A nanobody against a putative small heat shock protein from Entamoeba

Our target was the putative small heat shock protein C4 from Entamoeba, or possibly one domain of it: MHSQALLRPTPFNPFIQQQRNQKIFVDGKGTGHWAPEIWEPPCELLEADHIYLLKLEVPGIDKKTLSVKYANNWVVITGTRQIEGKIEFTEFLYGTFRREIPLPTDVDGEKIKAKYQDGILAVVIPKKSPMGWVKVDIN

Our starting binder was a nanobody of 116 residues: EVQLVESGGGLVQAGGSLGLSCSASGLTFSRYSFGWYRQAPGKQREFVARIFRTGSTHYADTVKGRFTISRDNAKNTVYLQMNSLKPEDTAVYYCSSILGGRPDYWGQGTLVTVSS

A model of the two together, with the target as the first chain:
Amino acid sequence: MHSQALLRPTPFNPFIQQQRNQKIFVDGKGTGHWAPEIWEPPCELLEADHIYLLKLEVPGIDKKTLSVKYANNWVVITGTRQIEGKIEFTEFLYGTFRREIPLPTDVDGEKIKAKYQDGILAVVIPKKSPMGWVKVDIN
Amino acid sequence: EVQLVESGGGLVQAGGSLGLSCSASGLTFSRYSFGWYRQAPGKQREFVARIFRTGSTHYADTVKGRFTISRDNAKNTVYLQMNSLKPEDTAVYYCSSILGGRPDYWGQGTLVTVSS
Repeated sequence: MHSQALLRPTPFNPFIQQQRNQKIFVDGKGTGHWAPEIWEPPCELLEADHIYLLKLEVPGIDKKTLSVKYANNWVVITGTRQIEGKIEFTEFLYGTFRREIPLPTDVDGEKIKAKYQDGILAVVIPKKSPMGWVKVDIN
Repeated sequence: EVQLVESGGGLVQAGGSLGLSCSASGLTFSRYSFGWYRQAPGKQREFVARIFRTGSTHYADTVKGRFTISRDNAKNTVYLQMNSLKPEDTAVYYCSSILGGRPDYWGQGTLVTVSS
């Protein structure tokens, strides 16, 4: 149980927030939490027989700004969500996002593929060959 | 229990340098990104620098080129090297552990005073 699980959302009043802040983001603690400079979209990693499937909820991202990189058993995903009009009220986070996902050692990083559809970035991460037998010498 | 303890604050002349440390305990250090924030008297707390789990960094425009954030996973410690200090850098500096893009735990802060 994370400490945030005990907090209740505070009702948002957009007319008060619009006068004081460029980003509208409220937590119920009043502890100085504010919109992060770089936000982190929700993600999940699923395991199947031959792949891992990583999904990020990133609706409204300009596909041209999406970047998926793999190195040293990390997948790093970045992108930008831009404000498209005059905001009266929002619960969205805008600007640059970044997610860093550590992967198991059995991934085939050269064969990672990604598709962005319906606001979901899906990253298909093939596994290397399944664990095979290793010949052990008898001395 | 999670504890973040800042140290290294003090009085320094403008143009000088100062290094801050943040010791973390009670959490799995390598699973967190960390940030430095600061609060000047009468002002809201503001972002200074962030270091991600991979070691990538991000800085507020006002400190870019002058401040360097780093981490040492073996020592469970986050650092902030502050160079070319200005009187407007005077503030209480806070270390924070970041989860889900938001500060999760905070240190007590260390005061930095930059005299002209």

The site on the target combined strand residues Trp74, Val76, Arg98, Arg99 and Glu100 with loop residues Phe25, Trp34, Pro36, Glu37, Ile38 and Glu40. I number each chain sequentially, without an antibody scheme. Every structure and every verdict on binding was computed, not measured. Each step made one or more replacements in the best design so far, which I'll call the incumbent.

We began by changing the binder's histidine 58 to glutamate, in CDR2, and ended up with a weaker predicted binder. Neither version could be placed reliably on the target, so contacts offered no explanation. The starting design stayed.

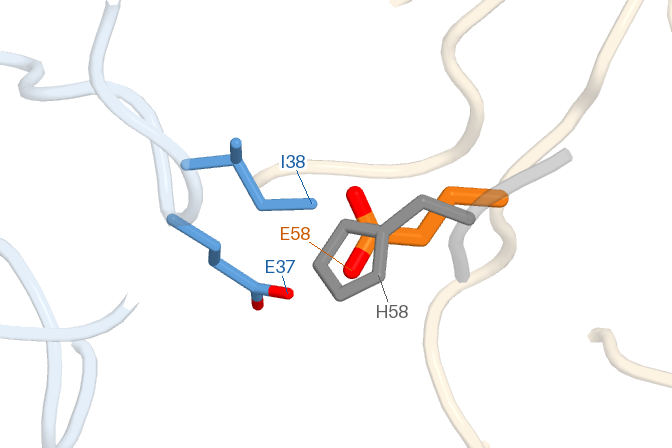
Histidine 58 to glutamate near target Glu37 and Ile38, with the old side chain gray, the new one orange and target residues blue. These views use one predicted model apiece and draw its polar contacts as dashes; the discussion ignores those that don't recur across predictions.

Next we evaluated serine 56 to glutamine, in CDR2, with glycine 100 to arginine, in CDR3, and predicted binding was stronger than the incumbent's. A credible pose emerged, in which Gln56 rested against target Arg98 and the binder's Arg100 only grazed target Glu40 and Arg99. I couldn't credit either replacement alone, and both were carried forward.

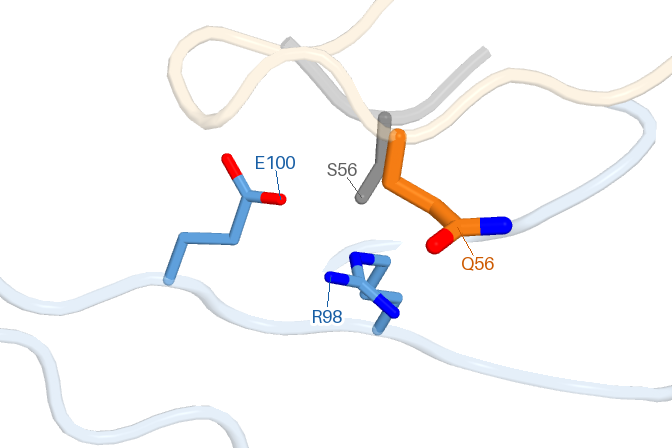
Serine 56 to glutamine, with target Arg98 and Glu100.

The binder with arginine 50 to phenylalanine and arginine 53 to methionine, both in CDR2, was a far weaker predicted hit than the incumbent. Arg50 had formed a salt bridge with target Glu40 and a hydrogen bond to the backbone of target Ile38. Arg53 had lain against target Trp74 and hydrogen-bonded with target Glu100. The variant had no dependable pose. Phenylalanine could supply neither of Arg50's polar interactions, though this step couldn't separate the two replacements.

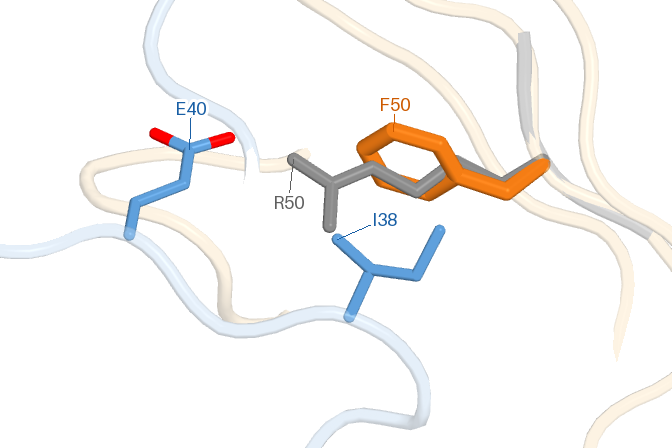
Arginine 50 to phenylalanine, laid onto the earlier pose beside target Ile38 and Glu40.

If I had to sum up the prediction for arginine 53 to tyrosine with tyrosine 105 to leucine, it'd be far worse. No clear binding arrangement survived. Tyr105, in CDR3, had made no lasting target contact, so perhaps a rigid ring at 53 fitted poorly beside target Trp74 and Glu100. Leucine might also have disturbed CDR3 itself.

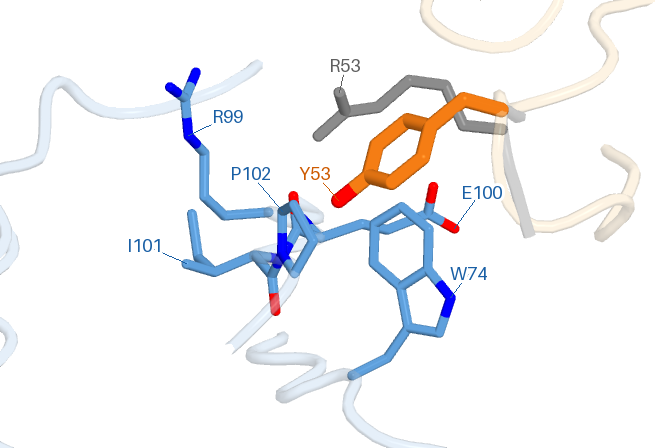
Arginine 53 to tyrosine, laid onto the earlier pose near target Trp74, Glu100 and Pro102.

Bearing threonine 54 to valine and tyrosine 105 to lysine, the binder was predicted to bind far less strongly, and its placement became uncertain. Thr54, in CDR2, had nestled against target Trp74 and Glu100, hydrogen-bonding to that glutamate through both backbone and side chain. Valine offered a similar shape without the hydroxyl, a plausible cause, although the lysine may have contributed.

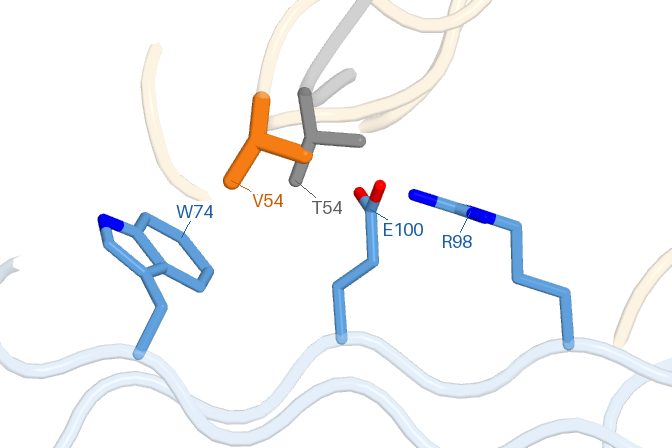
Threonine 54 to valine, with target Trp74, Arg98 and Glu100.

When glutamine 56 to phenylalanine was modelled, it came out ahead of the incumbent and took its place. Both side chains leaned on target Arg98, but a flat aromatic ring probably made the better partner for arginine, through stacking or cation–pi attraction. The gain came even though the binder's Arg53 lost its hydrogen bond to the backbone of target Glu100.

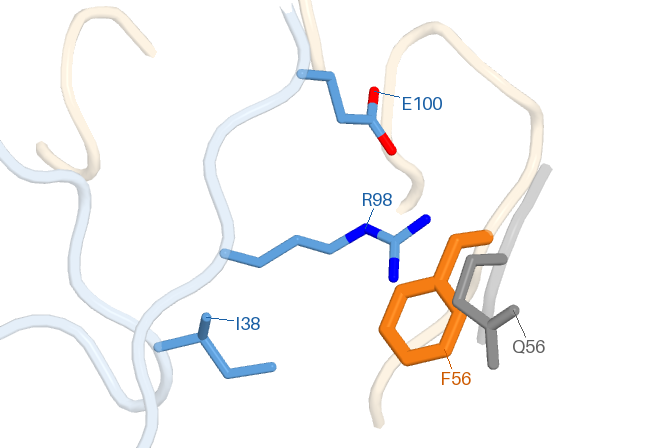
Glutamine 56 to phenylalanine, with target Ile38, Arg98 and Glu100.

Changing threonine 54 to phenylalanine and glycine 101 to leucine left a far weaker predicted binder, with no trustworthy pose. The first replacement removed the hydroxyl that had bonded to target Glu100. The second added bulk in CDR3, where the backbone of Gly101 had hydrogen-bonded to target Glu40. Either could have spoiled a close fit.

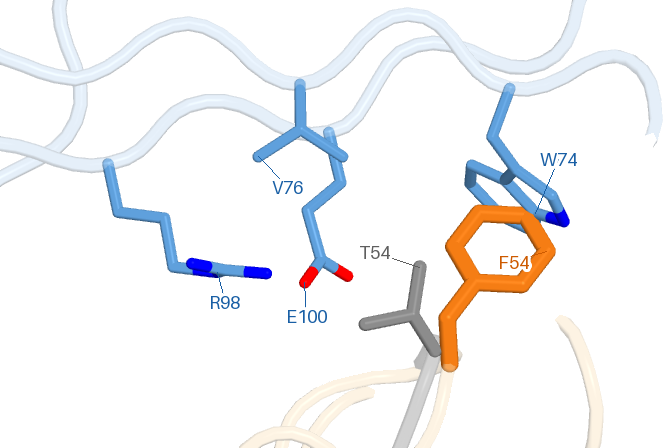
Threonine 54 to phenylalanine, laid onto the earlier pose near target Trp74, Val76, Arg98 and Glu100.

We evaluated threonine 54 to histidine alone, and predicted binding fell far below the incumbent's. The binder again lacked a settled position, and this time the loss belonged to residue 54. Although capable of hydrogen bonding, histidine presumably couldn't reproduce threonine's compact fit against target Trp74 and Glu100. Taken with the valine and phenylalanine variants, this suggested that both size and the hydroxyl mattered.

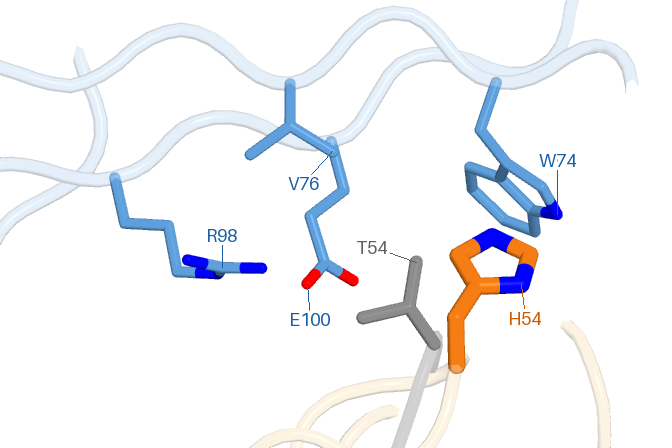
Threonine 54 to histidine, laid onto the earlier pose near target Trp74, Val76, Arg98 and Glu100.

The binder with arginine 53 to methionine alone was a stronger predicted hit, and became the incumbent. Arginine had been lying against target Trp74 and Pro102. Methionine lay against Trp74 and Glu100, and kept the hydrogen bond from its own backbone to that glutamate. A flexible, nonpolar chain plausibly suited the tryptophan's surface. This also pointed to Phe50 as the trouble in the earlier pairing with Met53, though position 56 had changed since.

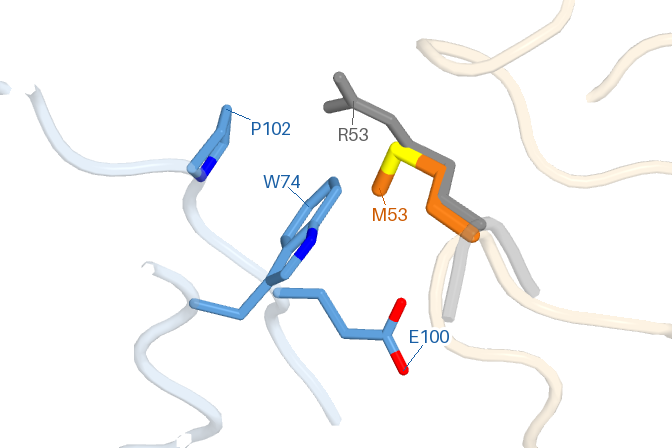
Arginine 53 to methionine, with target Trp74, Glu100 and Pro102.

In a word, the prediction for histidine 58 to asparagine was neutral. Histidine had touched target Glu37 and Ile38, whereas asparagine kept only Ile38. The pose shifted, bringing the binder's Arg100 near the like charge of target Arg99, with no evident net cost. The incumbent kept His58.

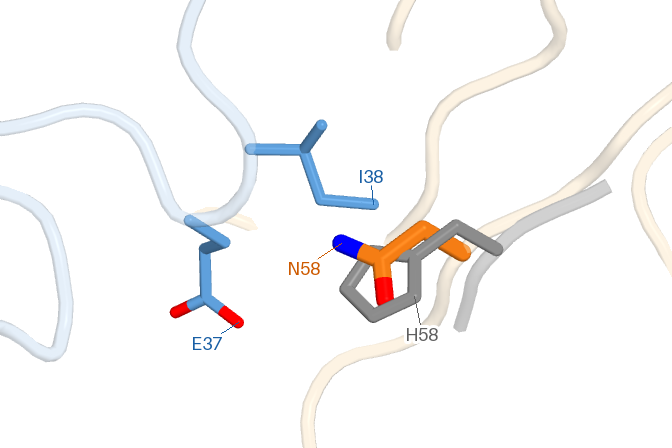
Histidine 58 to asparagine, with target Glu37 and Ile38.

Carrying serine 33 to asparagine, in CDR1, and arginine 50 to lysine, the binder was expected to bind less strongly. Ser33 had just brushed target Glu40, and Asn33 hydrogen-bonded to it. Lys50 retained the salt bridge to Glu40 and the bond to the backbone of target Ile38, while a shift brought the binder's Phe52 against Glu40. These contacts didn't explain the decline.

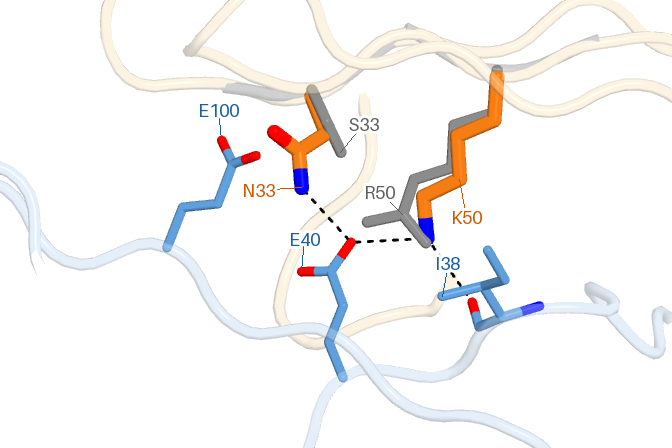
Serine 33 to asparagine and arginine 50 to lysine near target Ile38, Glu40 and Glu100, with the old binder laid onto the new pose.

When histidine 58 to asparagine was modelled together with proline 103 to lysine, it came out level with the incumbent. Asn58 gave up target Glu37 but touched target Ile38 and hydrogen-bonded to its backbone. Position 103, in CDR3, had no consistent partner before or after. As the binder moved, its Tyr37 met and hydrogen-bonded to Glu37, and its Phe56 reached Ile38. The new contacts brought no net advantage, and neither replacement was kept.

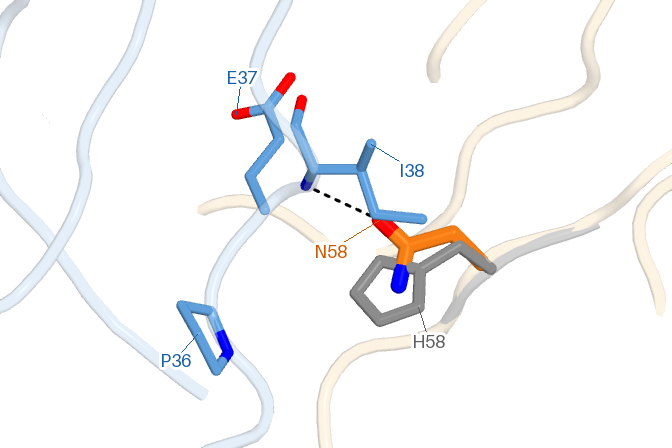
Histidine 58 to asparagine near target Pro36, Glu37 and Ile38, with the old binder laid onto the new pose.

Changing only arginine 50 to lysine gave a weaker predicted binder than the incumbent. Lysine again preserved the interactions with target Ile38 and Glu40. The pose moved, setting the binder's Arg45 against target Phe25 and its Phe52 against Glu40. So lysine alone was enough to hurt, and my inference was that arginine's reach and broad guanidinium group held a geometry that charge alone couldn't.

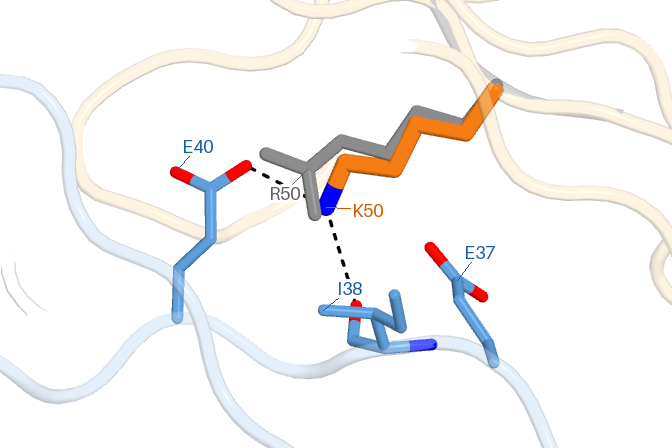
Arginine 50 to lysine near target Glu37, Ile38 and Glu40, with the old binder laid onto the new pose.

We evaluated phenylalanine 56 to tyrosine, and this binder was predicted to bind about as strongly as the incumbent. Either ring sat against target Arg98, although with tyrosine the pose shifted and the binder's Arg100 approached the positive target Arg99. The ring seemed to be what counted, and Phe56 stayed.

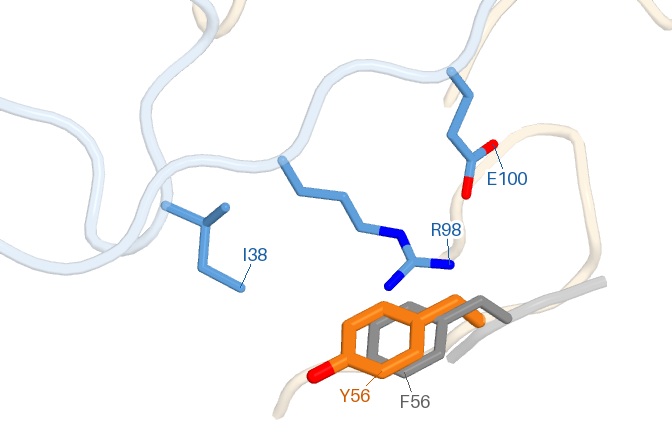
Phenylalanine 56 to tyrosine, with target Ile38, Arg98 and Glu100.

The binder with phenylalanine 52 to methionine, in CDR2, was a weaker predicted hit than the incumbent. Phe52 had spanned loop and strand, touching target Ile38, Arg98 and Glu100. Methionine kept the latter two but traded Ile38 for Glu40, while the binder shifted and its Phe56 met Ile38. A flexible chain probably filled this space less well than a broad ring.

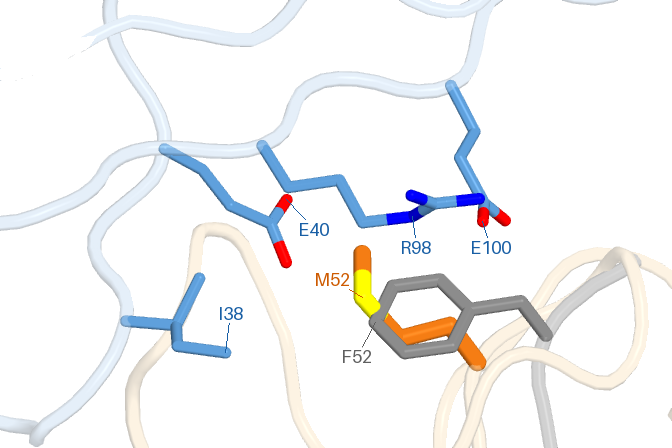
Phenylalanine 52 to methionine, with target Ile38, Glu40, Arg98 and Glu100.

For phenylalanine 52 to asparagine, my summary of the prediction would be much worse. No convincing pose remained. Small, polar asparagine presumably couldn't bridge target Ile38, Arg98 and Glu100, whereas methionine had at least preserved some hydrophobic bulk.

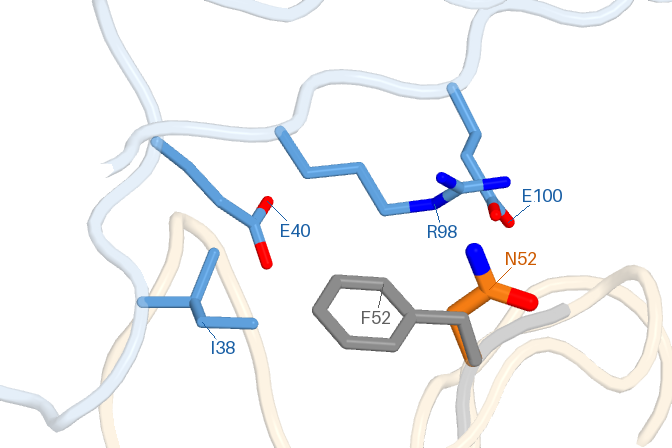
Phenylalanine 52 to asparagine, laid onto the earlier pose near target Ile38, Glu40, Arg98 and Glu100.

The best design overall therefore carried arginine 53 to methionine, serine 56 to phenylalanine and glycine 100 to arginine. Its predicted binding was far better than the starting design's, with moderate confidence in the modelled interface. Its sequence was: EVQLVESGGGLVQAGGSLGLSCSASGLTFSRYSFGWYRQAPGKQREFVARIFMTGFTHYADTVKGRFTISRDNAKNTVYLQMNSLKPEDTAVYYCSSILRGRPDYWGQGTLVTVSS

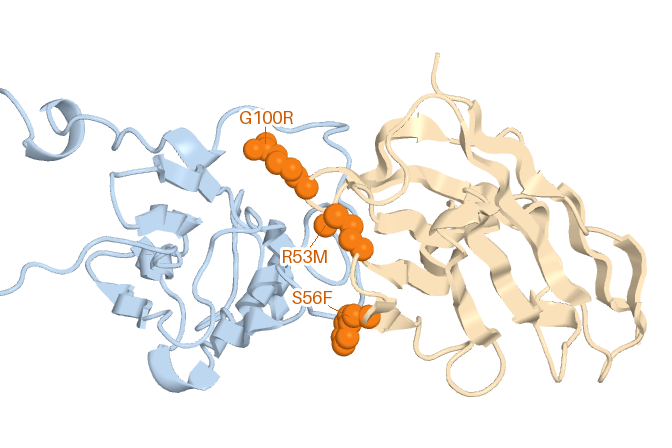
The whole final complex, with the target pale blue, the binder pale orange and the side chains that differ from the start as orange spheres.

So what did this target want from a binder? The predictions favored an interface carried mainly by CDR2. They favored arginine at 50 for target Glu40 and the Ile38 backbone, phenylalanine at 52 to span loop and strand, flexible, nonpolar methionine at 53 beside target Trp74, threonine at 54 to hydrogen-bond with target Glu100, and an aromatic ring at 56 against target Arg98. Position 58 accepted histidine or asparagine. Around that core, the binder's Phe47 touched target Glu37, its Gly101 backbone bonded to target Glu40, and its Arg102 rested on target Trp34. The binder's Arg100 was retained without ever being tested alone.

The predictions argued against lysine at 50, smaller or polar residues at 52, histidine at 54, and glutamate at 58, perhaps because target Glu37 lay nearby. They also disfavored rings at 50 or 53, valine or phenylalanine at 54, and leucine at 101, though each of those was seen only alongside another replacement.